Student: The target is a bacterial phage head-tail adapter protein.

Target sequence: MDRSTPITLISETWAPDEYGVNQPTEAEHPAYANVRSVTRAEFFEGGRNGLNPELEFTVFFGDYSGERIVEYNGIRYTVYRTYQGRNDTIELYTERREGNG

Starting binder: SALEKALQEALARETDPSSRNLIKIIIKSRRKLIRMMREAKSPREKEEVKEIARRVLANMDANPKQYSFDSPDQYKDLKQFYQNLIAQ

Computed backbone of the complex, before any changes:
């Protein structure tokens, strides 16, 4: 039984503080996703040489604003490629970050 | 609505788990947009929904083949849905 999975889309913005020093601020946006493992063929076809497990997240197109980080089950992934999905969806191809972040 | 009814009928027939999940995501997302516009209390909150609708419309115009489920009426109805959100 497959169910839509909640994920968090995360972007970082940098803005100066009261002393003019740029500080990171994360903006979080929740979305529902279909999650699947990226196959070996898809991984190599994309030109990736990384050793980290990869996931594809498919979300409503309107929920995606170019965020580069996905949090899923407490683990952060980096979006390295996107593809237009069927209908109102967009496919996010991701790679797990070293460590838990 | 006719859009959601078509998706519910497609869901009832669909057996592939990932495809079923994608249909559910679309239904939930469109319902969320309707709810967000209905519950918006300020022009800024309404503008947030309109910006989403504008981005999806632009994507529809750029990728029309990806938005077809073998019916041009569904594509037209979906464009109208987002246009109506923008006109709120």
């Amino acid at each position: 039984m497959d169910r839509s999975t909640p994920i968090t889309l995360i972007s970082e913005t940098w803005a100066p503080d009261e002393y003019g020093v740029n500080q990171p601020t994360e903006a979080e946006h929740p979305a529902y996703a279909n999650v699947r493992s990226v196959t070996r063929a898809e991984f190599f076809e994309g030109g990736r040489n990384g050793l980290n497990p990869e996931l594809e997240f498919t979300v409503f197109f309107g929920d995606y604003s170019g965020e580069r980080i996905v949090e899923y089950n407490g683990i952060r992934y980096t979006v390295y490629r996107t593809y237009q999905g069927r209908n109102d969806t967009i496919e996010l191809y991701t790679e797990r970050r070293e460590g838990n972040g | 609505s006719a859009l959601e009814k078509a998706l519910q009928e497609a869901l009832a027939r669909e057996t592939d788990p990932s495809s079923r999940n994608l249909i559910k995501i679309i239904i939930k997302s469109r319902r969320k947009l309707i709810r967000m516009m209905r519950e918006a209390k300020s022009p800024r909150e309404k503008e947030e929904v309109k910006e989403i609708a504008r981005r999806v419309l632009a994507n529809m115009d750029a990728n029309p083949k990806q938005y077809s489920f073998d019916s041009p009426d569904q594509y037209k109805d979906l464009k109208q849905f987002y246009q109506n959100l923008i006109a709120q």

Every structure and binding outcome here is predicted from a modeled interface, not measured.

The first round swaps the binder's Leu22 to Asn, Val56 to Arg and Tyr82 to Lys. What happens?

Tutor: On the target, Leu22 rests against Asn34 and Thr58, Val56 meets Phe60, and Tyr82 hydrogen-bonds to Asp88. The variant is expected to be a much weaker binder. No reliable pose emerges, perhaps because polar groups replace two greasy contacts, so the start remains the baseline.

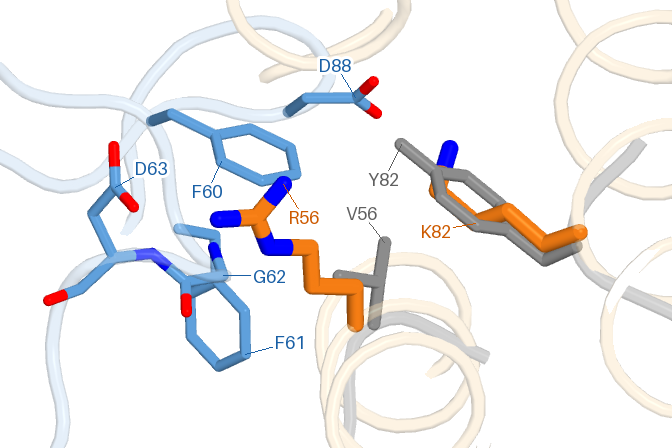
Val56 to Arg and Tyr82 to Lys, overlaid on the baseline pose near the target's Phe60 and Asp88, with old side chains gray, new ones orange and target residues blue. The close-ups each come from a single predicted structure, whose polar contacts are dashed; the discussion ignores those that don't recur across predictions.

Student: What about Arg30 to Trp with Lys32 to Arg?

Tutor: In helix 2, Arg30 bonds to the target's Asn87 and Asp88, while Lys32 grazes its Pro30 and Asp63. Predicted binding is about the same, and the baseline stays. Trp30 hydrogen-bonds to Asp88 and Arg32 pairs with Asp63, so one salt bridge may offset the loss of another.

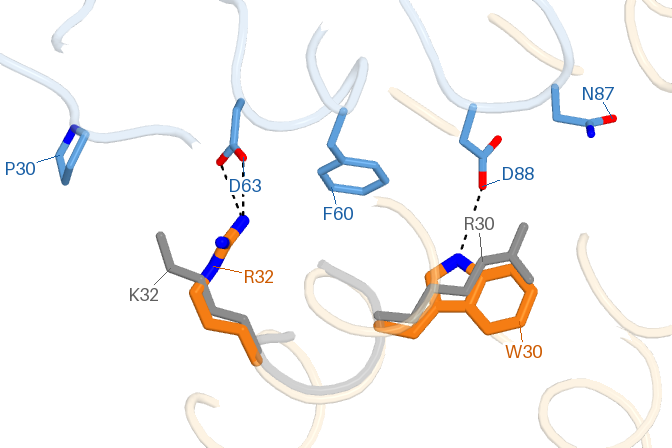
Arg30 to Trp and Lys32 to Arg, near the target's Asp63, Asn87 and Asp88.

Student: And Asn21 to Val, Ile52 to Leu and Arg55 to Leu?

Tutor: Asn21 hydrogen-bonds to the target's Ser4 and Asn34. In helix 3, Ile52 covers the target's Phe60 and Gly62, and Arg55 bonds to its Gly62, Tyr64 and Ser65. By the model, this variant is far less likely to bind. It finds no convincing placement, plausibly because valine and leucine side chains cannot make those hydrogen bonds.

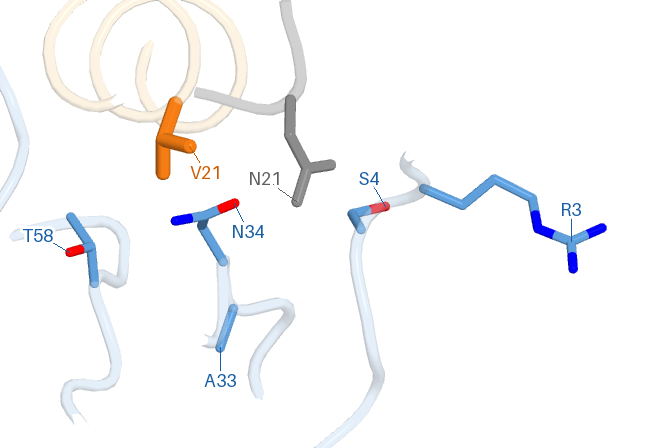
Asn21 to Val, overlaid on the baseline pose near the target's Ser4 and Asn34.

Student: How do Leu33 to His, Asn59 to Gly and Phe69 to His fare?

Tutor: Leu33 touches the target's Phe60, Asn59 its Phe61 and Gln84, and Phe69 its Asn87. The design is predicted to bind more weakly. His33 keeps Phe60 and bonds to Asp63, but the pose shifts and the other two positions lose contact, which probably outweighs that gain.

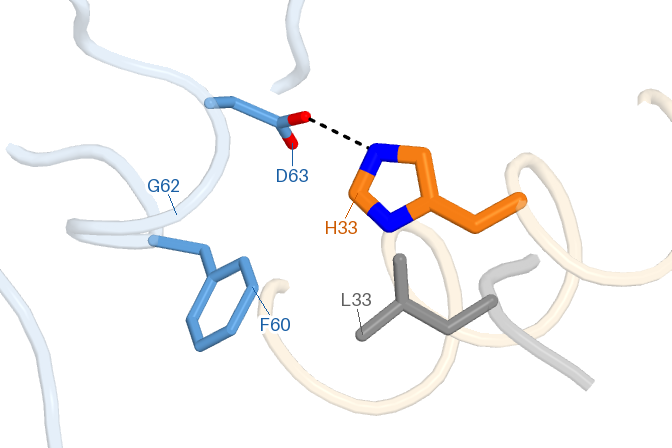
Leu33 to His, beside the target's Phe60 and Asp63.

Student: What comes of Ser18 to Asp with Asp73 to Gly?

Tutor: Ser18 only brushes the target's Asn34, and Asp73, in helix 4, has no lasting contact. This is expected to be a stronger binder and becomes the baseline. Asp18 hydrogen-bonds to Asn34 and nestles against it. The longer side chain's reach is a likely reason, though Gly73, still out of contact, could contribute.

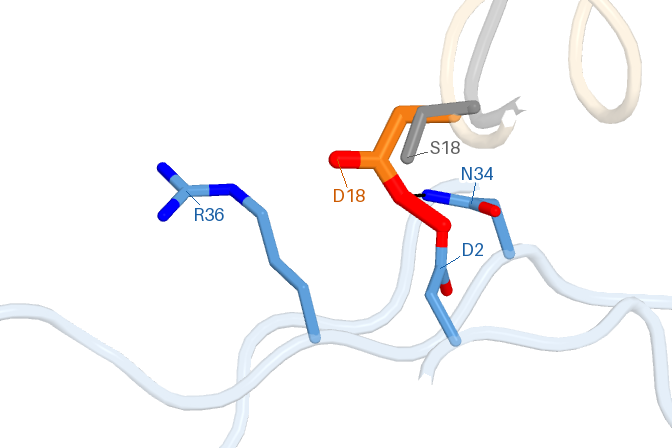
Ser18 to Asp, near the target's Asn34 and Arg36.

Student: Next, Pro17 to Asp and Arg55 to Phe?

Tutor: Pro17 is clear of the target, while Arg55 bonds to the backbone of its Gly62. The model makes binding less likely. Asp17 forms a salt bridge with the target's Arg3 and Phe55 leans on its Phe61, but these may not repay the lost hydrogen bond or proline's rigidity.

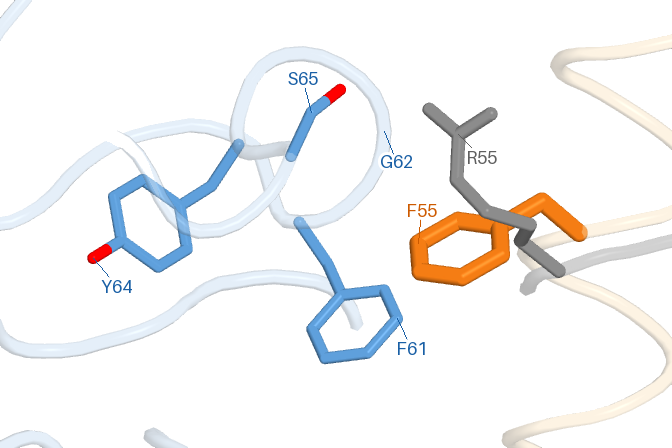
Arg55 to Phe, near the target's Phe61 and Gly62.

Student: What about Asn63 to Phe with Asn84 to Asp?

Tutor: The binder's Asn63 sits in a loop against the target's Gln84, whereas its Asn84 makes no steady contact. Much weaker binding is predicted. The binder docks differently, with Phe63 on the target's Asn22, hinting that the ring suits the original site poorly.

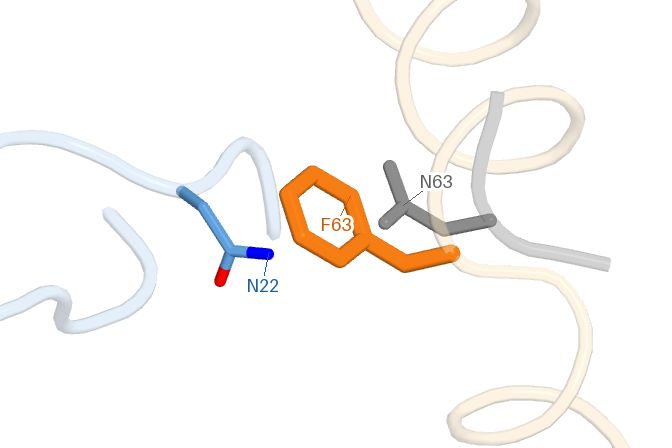
Asn63 to Phe near the target's Asn22, with the old binder overlaid.

Student: And Leu22 to Met, Ile25 to Lys and Tyr67 to Asp?

Tutor: Leu22 lies on the target's Asn34 and Thr58, Ile25 on its Tyr32, Ala33 and Asn34, and Tyr67 on its Asn87 and Asp88. A far weaker binder is expected, with no dependable pose. Lys25 might bury a charge and Asp67 might repel Asp88, but neither is tested alone.

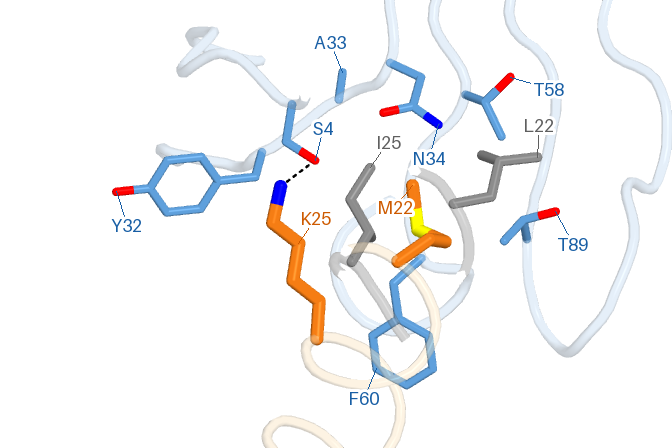
Ile25 to Lys and Leu22 to Met, near the target's Tyr32, Asn34 and Thr58.

Student: What does Lys24 to Phe do?

Tutor: Lys24, in helix 2, has no stable partner on the target. The variant is predicted to bind more tightly and takes over as the baseline. Phe24 lies against the target's Met1 and Asp2, and the binder's Ile25 now reaches Phe60. The ring probably extends the buried surface over the target's N-terminus.

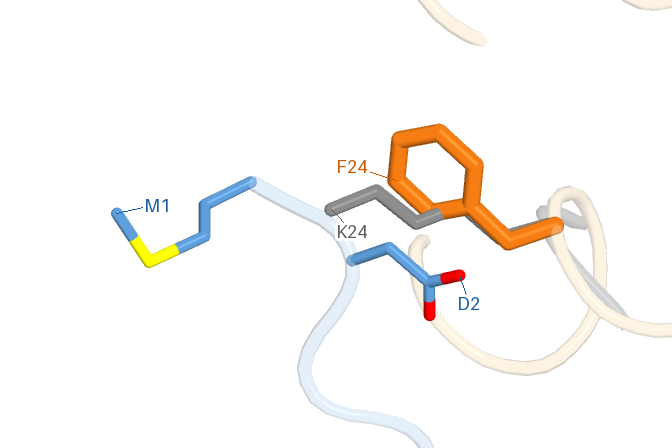
Lys24 to Phe, beside the target's Met1 and Asp2.

Student: How about Ala2 to Pro, Ala10 to Ile and Ser29 to Ala?

Tutor: Both alanines are in helix 1, off the interface, and Ser29 touches the target's Phe60. Binding becomes far less likely, by the model. With no trustworthy pose, the cause is unclear.

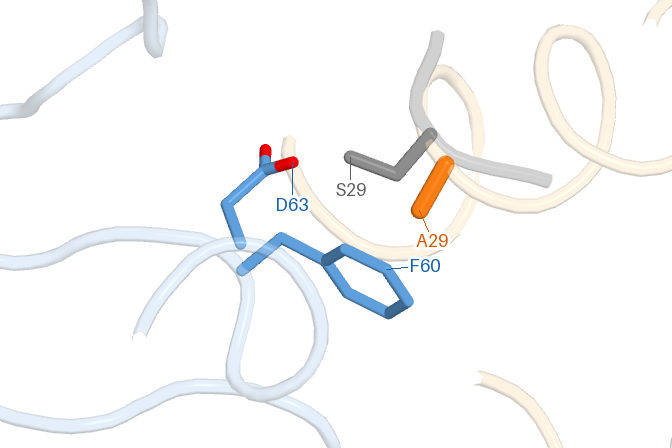
Ser29 to Ala, overlaid on the baseline pose near the target's Phe60 and Asp63.

Student: And Arg30 to Lys with Lys32 to Pro?

Tutor: Arg30 forms a salt bridge with the target's Asp88, and Lys32 skims its Asp63. This pair is predicted to bind much more weakly, without a settled pose. Since lysine keeps the charge, I suspect proline disrupting helix 2.

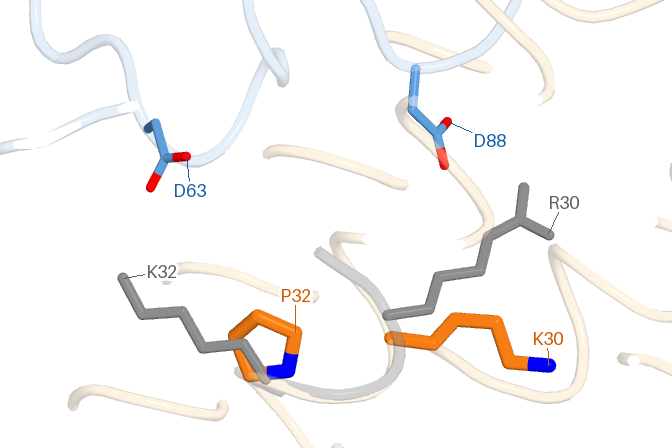
Arg30 to Lys and Lys32 to Pro, overlaid on the baseline pose near the target's Asp88 and Asp63.

Student: What about Ser29 to Ala by itself?

Tutor: Ser29 still sits against the target's Phe60. The result is expected to be a much weaker binder, again lacking a credible pose. Removing one hydroxyl is enough in this background, though the contacts don't show why.

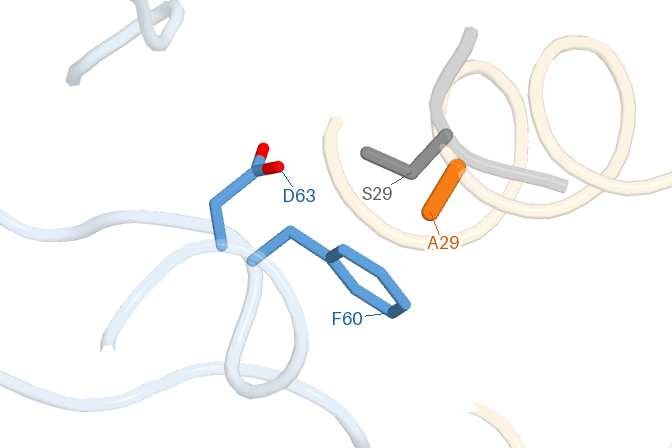
Ser29 to Ala, overlaid on the baseline pose beside the target's Phe60.

Student: And Ser29 to Ala with Pro72 to Glu and Tyr75 to Arg?

Tutor: Ser29 meets the target's Phe60, while Pro72 and Tyr75, in helix 4, stay off the target. By the model, this design is more likely to bind, and all three swaps enter the baseline. Ala29 rests on Phe60, but Glu72 and Arg75 make no steady target contact. They evidently change how alanine is tolerated, perhaps through the binder's fold; the contacts don't explain it.

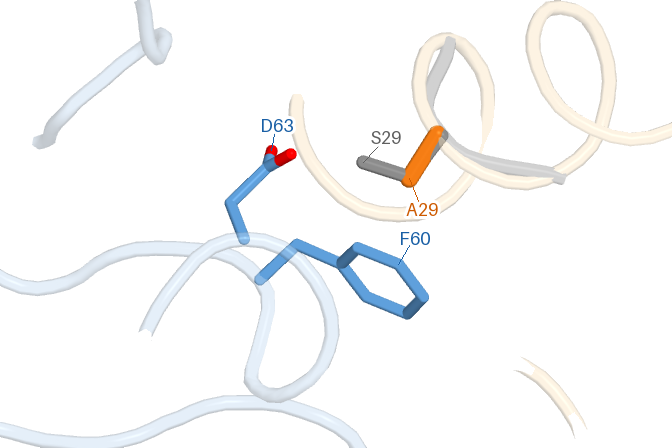
Ser29 to Ala, near the target's Phe60 and Asp63.

Student: What follows from Phe24 to Tyr, Lys28 to Phe and Arg55 to Leu?

Tutor: Phe24 covers the target's Met1 and Asp2. Lys28 pairs with Asp2, bonds to Ser4 and touches Tyr32, and Arg55 bonds to the target's backbone at Gly62 and Tyr64. The variant is predicted to bind far more weakly. Tyr24 moves to Asp2 and Arg3, Phe28 keeps only Tyr32, and Leu55 hardly reaches Phe61. Losing polar anchors on both helices is a plausible cause.

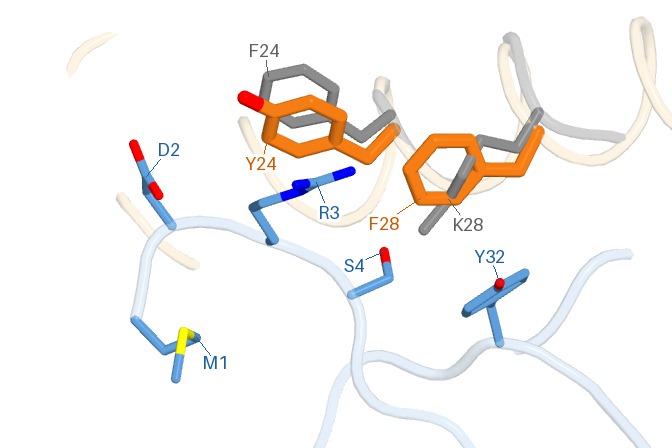
Lys28 to Phe and Phe24 to Tyr, near the target's Met1, Asp2, Ser4 and Tyr32.

Student: What about Ala29 to Tyr?

Tutor: Ala29 sits on the target's Phe60. Tyrosine is expected to make a much weaker binder. It keeps Phe60 and hydrogen-bonds to the target's Asp63, but the binder's Val56 loses Asp88. The ring may be too bulky here.

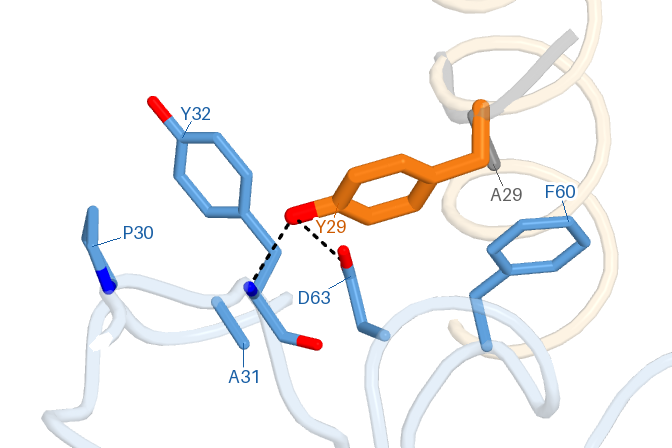
Ala29 to Tyr, near the target's Phe60 and Asp63.

Student: And Phe24 to Lys with Asn63 to Phe?

Tutor: Phe24 contacts the target's Met1 and Asp2, and Asn63 its Gln84. The model finds binding much less likely. The pose changes, leaving Lys24 without a partner and Phe63 on the target's Trp14 and Asn22. Either swap could be responsible.

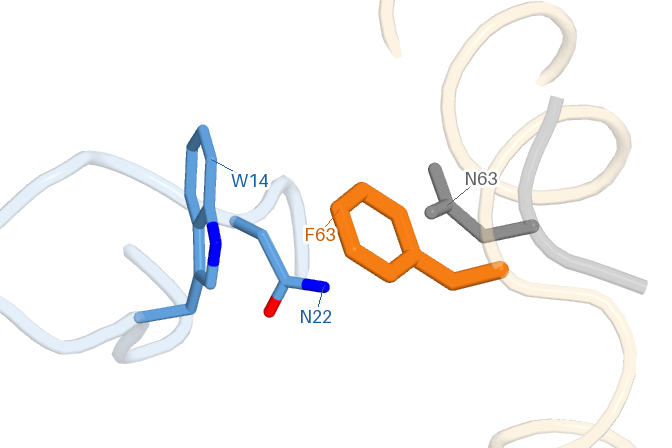
Asn63 to Phe near the target's Trp14 and Asn22, with the old binder overlaid.

Student: What does Asn63 to Phe do alone?

Tutor: Asn63 lies against the target's Gln84. Far weaker binding is predicted. Phe63 again lands on the target's Trp14 and Asn22, so this swap suffices to move the binder, possibly because the ring favors another patch.

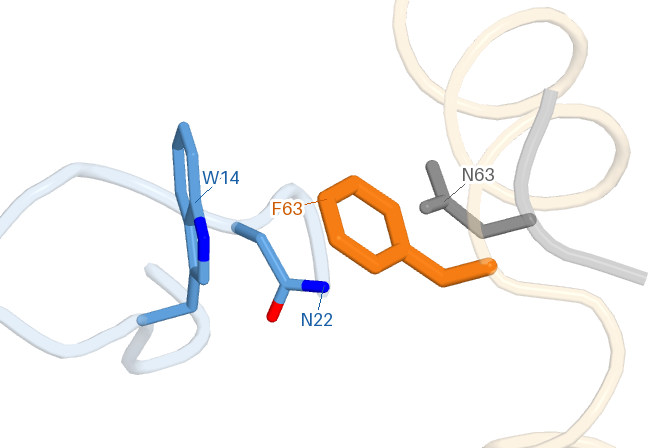
Asn63 to Phe beside the target's Trp14 and Asn22, with the old binder overlaid.

Student: How about Ser19 to Pro?

Tutor: Ser19, early in helix 2, glances off the target's Arg86. This variant is expected to be a far weaker binder. Pro19 makes no lasting contact, and although the binder's Asp16 and Ser68 gain bonds to Arg86, Asp18 loses the target's Asn34. Proline may distort the start of the helix.

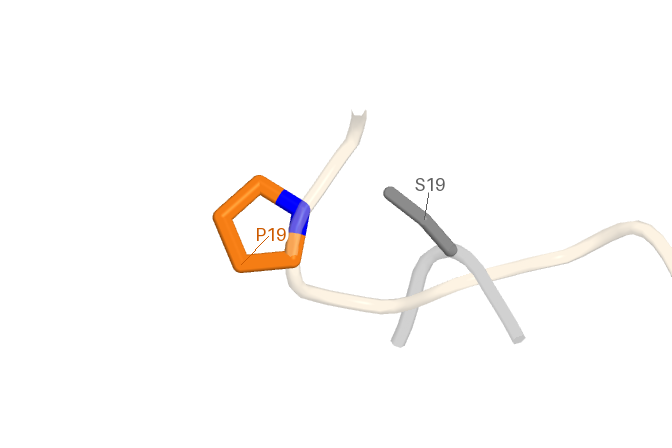
Ser19 to Pro, with the old binder overlaid and no target residue close enough to draw.

Student: Which design comes out best?

Tutor: The one carrying Ser18 to Asp, Lys24 to Phe, Ser29 to Ala, Pro72 to Glu, Asp73 to Gly and Tyr75 to Arg. It is predicted to bind much more tightly than the start, with a confidently modeled interface.

Final binder: SALEKALQEALARETDPDSRNLIFIIIKARRKLIRMMREAKSPREKEEVKEIARRVLANMDANPKQYSFDSEGQRKDLKQFYQNLIAQ

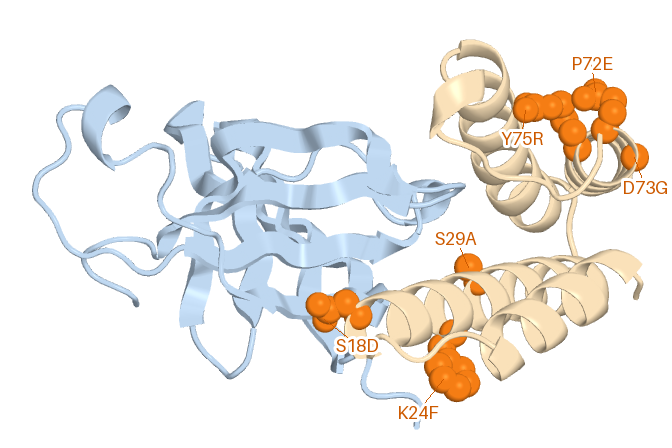
The final complex, with the target pale blue, the binder pale orange and side chains that differ from the start as orange spheres.

Student: So what does this target want?

Tutor: The predictions favor nonpolar side chains around the target's Phe60, supplied by the binder's Ile25, Ala29, Leu33, Ile52 and Val56, plus an aromatic ring at binder position 24 over the target's Met1 and Asp2. Position 29 seems to need something small, with alanine favored only alongside the helix 4 swaps.

Around that core they favor polar partners: the binder's Asp18 and Asn21 for the target's Asn34, Lys28 for Asp2, Arg55 for the Gly62 backbone, Asn59 and Asn63 for Gln84, and Arg30, Tyr67 and Tyr82 for Asp88. Many of these change only in groups, so their individual worth is uncertain.

The predictions argue against tyrosine at binder position 29, phenylalanine at 63 and proline at 19 and, less conclusively, against proline at 32, charges in the nonpolar core and greasy replacements for the polar anchors.